# Fitting a minibinder to an outer membrane lipoprotein-sorting protein

The starting design is an 80-residue, three-helix minibinder. Its third helix lies along a methionine-rich, largely helical surface of the target, a Sphingobacteriaceae outer membrane lipoprotein-sorting protein, with the other helices touching alongside. All structures and binding changes here are computed, not measured.

Target: MRITPKTMTRTAVAALVFSAIGFSATAQKLPGSQEASLRAPSVVKIDGKLNEWNDALQAQNSSTSLQYSVANDDANLYFVLKSTDQMNNNKIIGGGVNITINTQNKKSDKDAYQVILPVDLKKLGSMMMSMRSSIGANGQPDSAALAGMRKKAVSAFRDINLVNFKGIPDSTLSIYNEYGIKAFVDFDNKGALVMEVAIPLKEMKMDAKSSFNYNIKLPGINIQAMMQAAMSAGAMESARTTTVQAPPPPSGGGGGGFGGFGGGGGIPRNMGDMANMVSPTDFWGKYTNTSK

Starting binder: DVEKEIMKLLEEFLFQFQYVLFTSPRDKVVRRLLESTRDFEERVKKVLSGVDPKRRERMMRIVRFVASIFLFIALVTQRS

Substitutions are always in the binder, and target residues are identified as such.

## Helix 3 and its flanks

Q: In trial 1, M59 rests on target F258 and L71 on target M128. Does M59V with L71Y improve predicted binding over the running best, the starting design?

A: No, predicted binding declines. V59 scarcely reaches target F258, while Y71 keeps target M128 and hydrogen-bonds to the target G139 backbone. Nearby F72 and I73 lose some packing, so the larger ring may unsettle the helix.

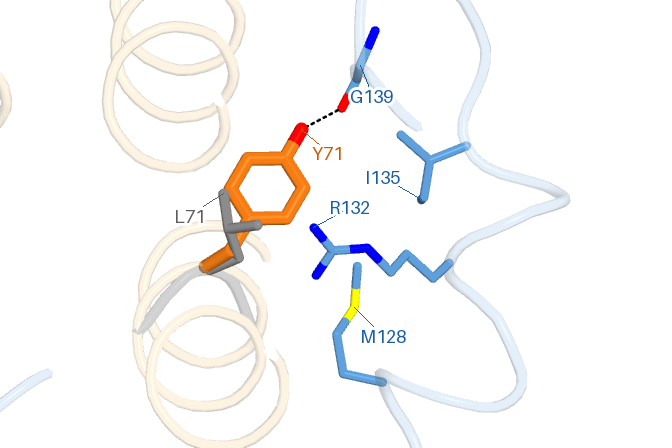
L71Y near target M128 and G139, with the old side chain gray, the new one orange and target residues blue. Only one of the repeated predictions is pictured each time, with dashes for its possible hydrogen bonds; only those that persist from model to model count as bonds in the text.

Q: Trial 2 combines F22Q, R26Q, V66K and F70L. F22 touches target M87 and M274, R26 grazes target Q140, V66 meets target M226 and M227, and F70 spans target I221, I223, M226 and M277. Would dropping this variant mean missing a better binder?

A: No, predicted binding falls sharply. The binder shifts, both glutamines lack steady contacts, and L70 keeps only target I223. Placing charged K66 against methionines while shrinking its neighbor probably spoils the hydrophobic fit.

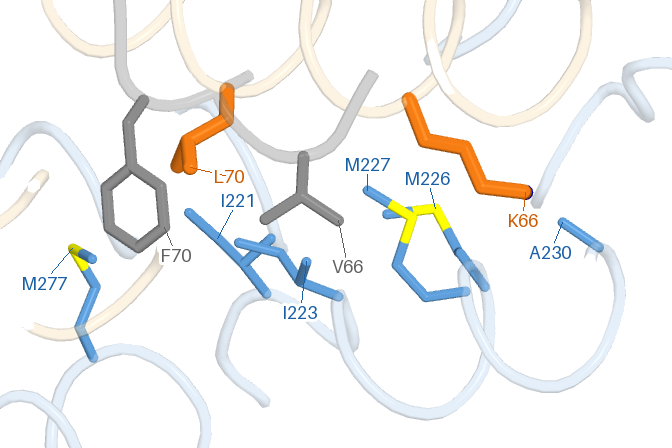
F70L and V66K beside target I223, M226 and M227.

## Helix 1, the tail and the rim

Q: In trial 3, L21 leans on target M87 and S80 has no steady partner. Would L21Q with S80N count as affinity maturation?

A: Yes, predicted affinity rises, and this becomes the running best. Q21 hydrogen-bonds to target N90. N80 bonds to target R150 and the N189 backbone, and rests against target K190. Both amides seem to suit this polar region, though their contributions cannot be separated.

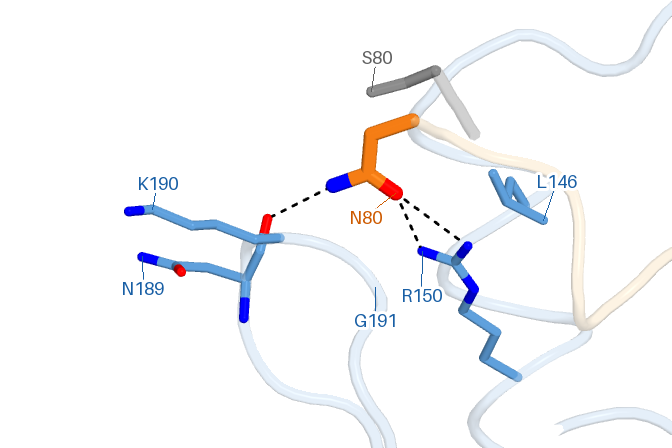
S80N near target R150, N189 and K190.

Q: Trial 4 brings L10S, E41Q, K54L and F65H. L10 brushes target I223, E41 forms a salt bridge with target R132, K54 is free, and F65 covers target K122, G125, S126 and nearby alanines. What is the verdict?

A: Neutral, by prediction. The salt bridge disappears, and S10 and L54 offer little contact. H65 keeps most of the packing and bonds to the target K122 backbone, suggesting that another flat ring can serve here.

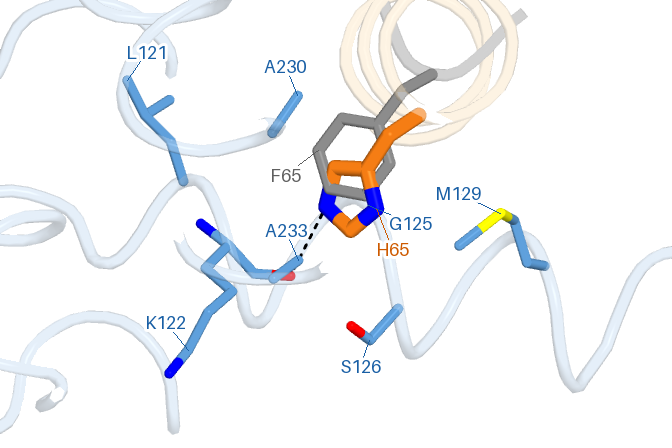
F65H against target K122, G125 and S126.

Q: In trial 5, Q18 touches target M87, M274 and M277, while K54 touches nothing steadily. Does Q18P with K54E improve, impair or maintain binding?

A: It likely maintains predicted binding. P18 still meets target M274 and M277, and E54 stays free. Proline usually strains a helix, but no net cost shows here.

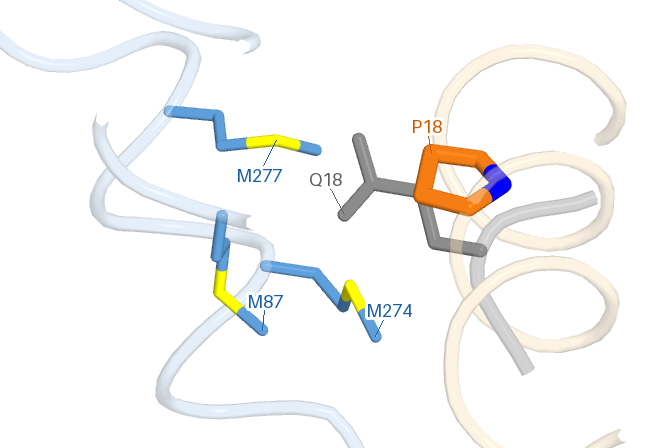
Q18P beside target M87, M274 and M277.

## Along the face of helix 3

Q: Trial 6 makes I6E, V66G, I73E and T77R. I6 touches target F258, V66 target M226 and M227, and I73 target N90, I93 and G94; T77 bonds to target Q86 and N90. Is it worth synthesizing for tighter binding?

A: No, it is predicted to bind far worse, and no reliable placement emerges. Charges in snug sites and a helix-loosening glycine could all contribute.

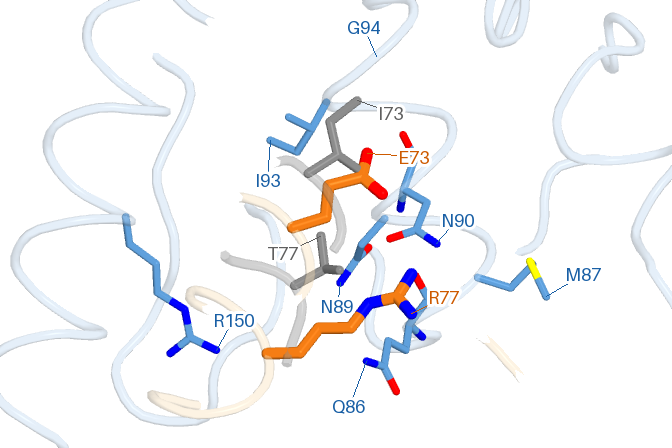
I73E and T77R near target N89, N90 and I93, with the variant overlaid on the earlier design's pose.

Q: Trial 7 tries M7L, V29G, I69V and Q78F. M7 meets target F261, V29 grazes target Q140, I69 touches target L121, G125 and M226, and Q78 bonds to target Q140 and R150. Does predicted binding beat the running best?

A: No, it declines. L7 holds its contact, but G29 and F78 lose target Q140, and V69 retains only target M226. Valine may underfill this site, though the lost hydrogen bond could also matter.

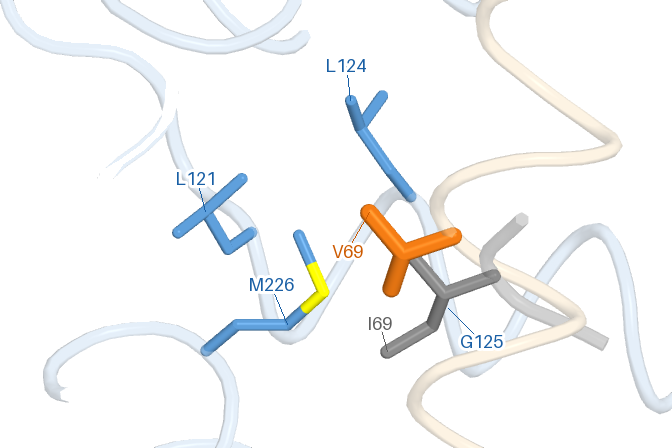
I69V near target L121, G125 and M226.

Q: Trial 8 pairs R26T with I69F. R26 bonds through its backbone to target Q140, and I69 again sits against target L121, G125 and M226. Would discarding it forfeit a better binder?

A: No, expected binding drops. T26 loses the bond. F69 reaches further, to target G94, L124 and M128, but F65 slips off target K122 and S126. The extra bulk may displace that neighbor.

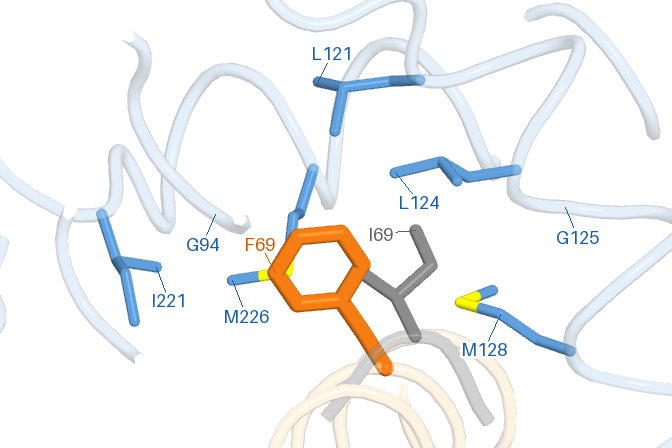
I69F among target L121, L124, M128 and M226.

Q: Trial 9 joins F65N, V66F, I73W and R79F. F65 covers the patch around target G125, V66 meets target M226 and M227, I73 sits by target I93, and R79 skims target Q86, L146 and R150. Does affinity mature?

A: No, predicted affinity erodes severely. The binder moves and N65 hardly touches. F66 keeps target M226, W73 adds target I221, and F79 finds target P141. Losing one ring while crowding in others probably prevents the original seating.

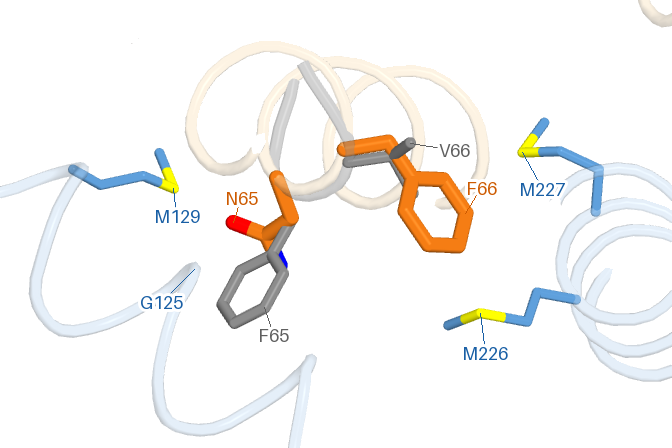
F65N and V66F near target G125, M226 and M227, with the old binder overlaid on the new pose.

Q: In trial 10, E3 touches target G257, and L71 touches target M128 and R132. What is the verdict on E3D with L71Q?

A: The prediction is neutral. D3 loses contact and Q71 keeps target M128. Given trial 1, position 71 may tolerate polarity more readily than bulk.

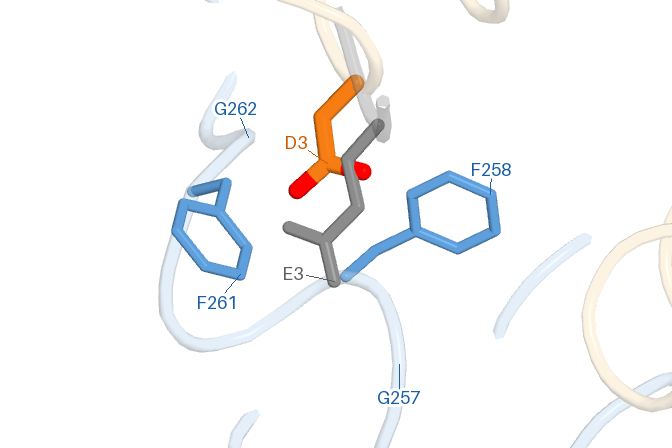
E3D near target G257 and F258.

Q: In trial 11, R58 has no steady partner, while V76 nestles among target M149, R150, A153 and F187. Should R58F with V76D improve, impair or maintain binding?

A: It greatly impairs predicted binding. The binder repositions, F58 meets target A230, and D76 forms a salt bridge with target R150. That bridge apparently cannot repay the loss of valine's nonpolar packing.

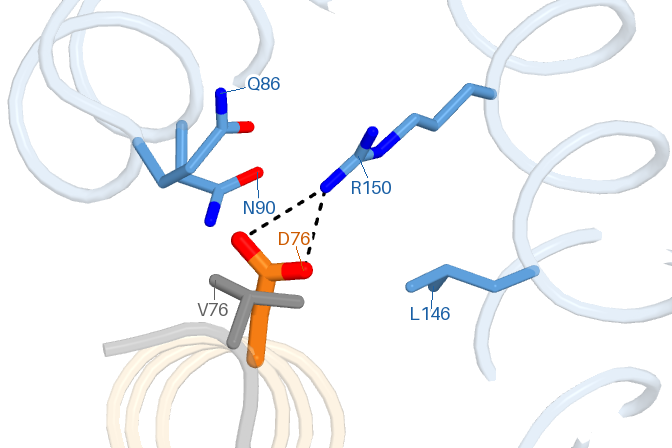
V76D near target R150, with the old binder overlaid on the new pose.

## The supporting helices and the methionine patch

Q: Trial 12 combines M7F, Q18V, Y19D and V30T. M7 touches target F261, Q18 target M87, M274 and M277, and V30 target Q140; Y19 is free. Is it worth making for tighter binding?

A: Yes, predicted binding improves, giving a new running best. The pose adjusts, with F7 lying on target I223, Q224 and M227, V18 on target M277, and D19 barely in contact. T30 hydrogen-bonds to target Q140 and touches target P141. The ring's packing and the hydroxyl's bonding plausibly help, but neither is tested alone.

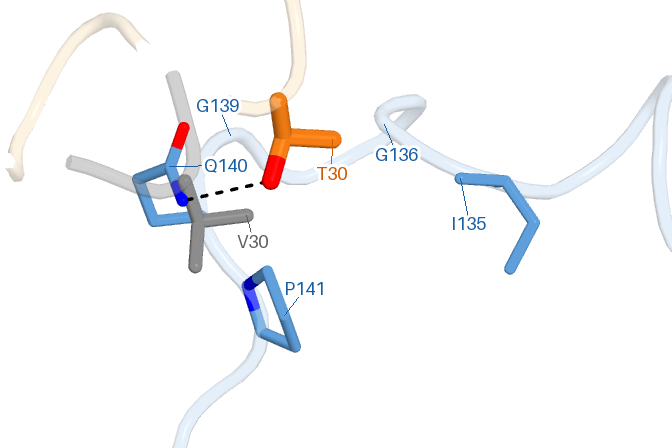
V30T beside target Q140 and P141.

Q: In trial 13, F22 rests on target Q86 and M87, with a backbone bond to target R269, and R79 skims target Q86, L146 and R150. Does F22Q with R79P improve on the running best?

A: No, predicted binding is on a par. Q22 keeps target M87, and P79 remains marginal. This suggests F22Q is not the main cause of trial 2's decline.

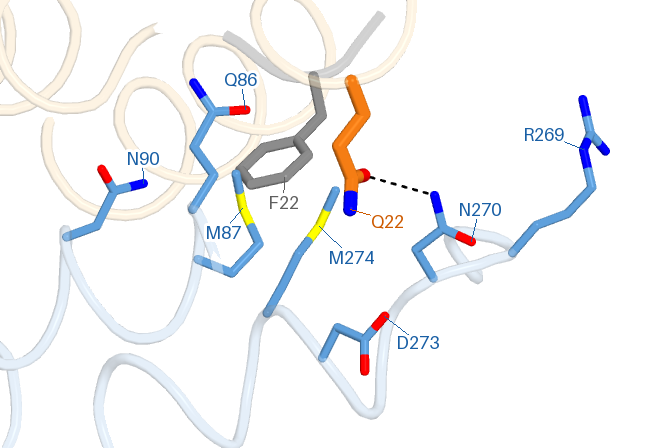
F22Q near target Q86, M87 and R269.

Q: In trial 14, E12 has no steady contact, and V66 sits on target M226 and M227. Would skipping E12K with V66A mean missing a better binder?

A: No, modelled binding weakens. K12 stays free, A66 only brushes the methionines, and F70 loses target I223. Alanine is probably too small, although a charge effect from K12 remains possible.

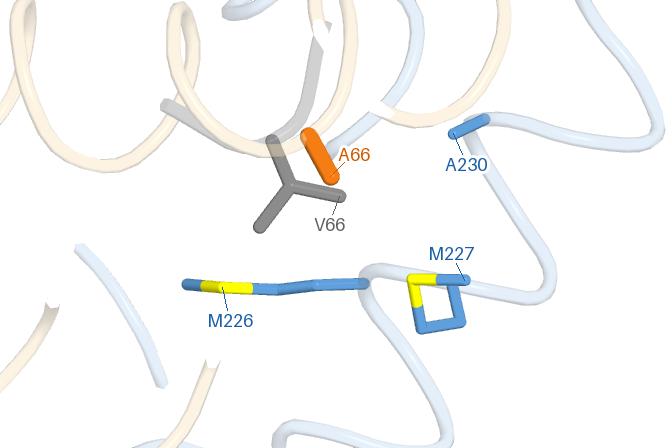
V66A beside target M226, M227 and A230.

## What this target wants

The overall best comes from trial 12 and carries M7F, Q18V, Y19D, L21Q, V30T and S80N.

Final binder: DVEKEIFKLLEEFLFQFVDVQFTSPRDKVTRRLLESTRDFEERVKKVLSGVDPKRRERMMRIVRFVASIFLFIALVTQRN

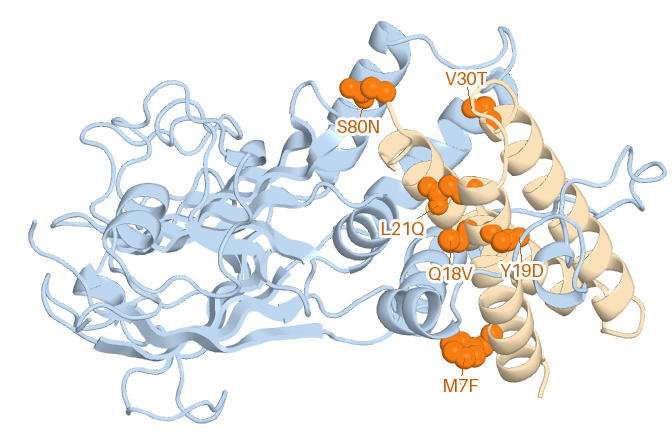
The final complex, with the target pale blue, the binder pale orange and side chains changed from the start as orange spheres.

The predictions favor a closely fitted, nonpolar face on helix 3. They prefer a flat ring at binder position 65, valine at 66 and 76, and isoleucine at 69 and 73. F70 packs beside these, and F72, never varied, reaches broadly around target M128 and M149.

Around that core, the favored design places F7 against target I223 and M227. Its polar side chains have specific partners: Q21 and T77 with target N90, T30 with target Q140, and N80 with target R150. Binder positions 3, 18, 22, 41, 54 and 79 appear more forgiving.

Since the substitutions come in groups, individual effects remain inferences. Still, the predictions argue against charges at binder positions 66, 73 and 76, and against shrinking or enlarging 66 and 69. A new hydrogen bond or salt bridge seems a poor trade when it costs core packing.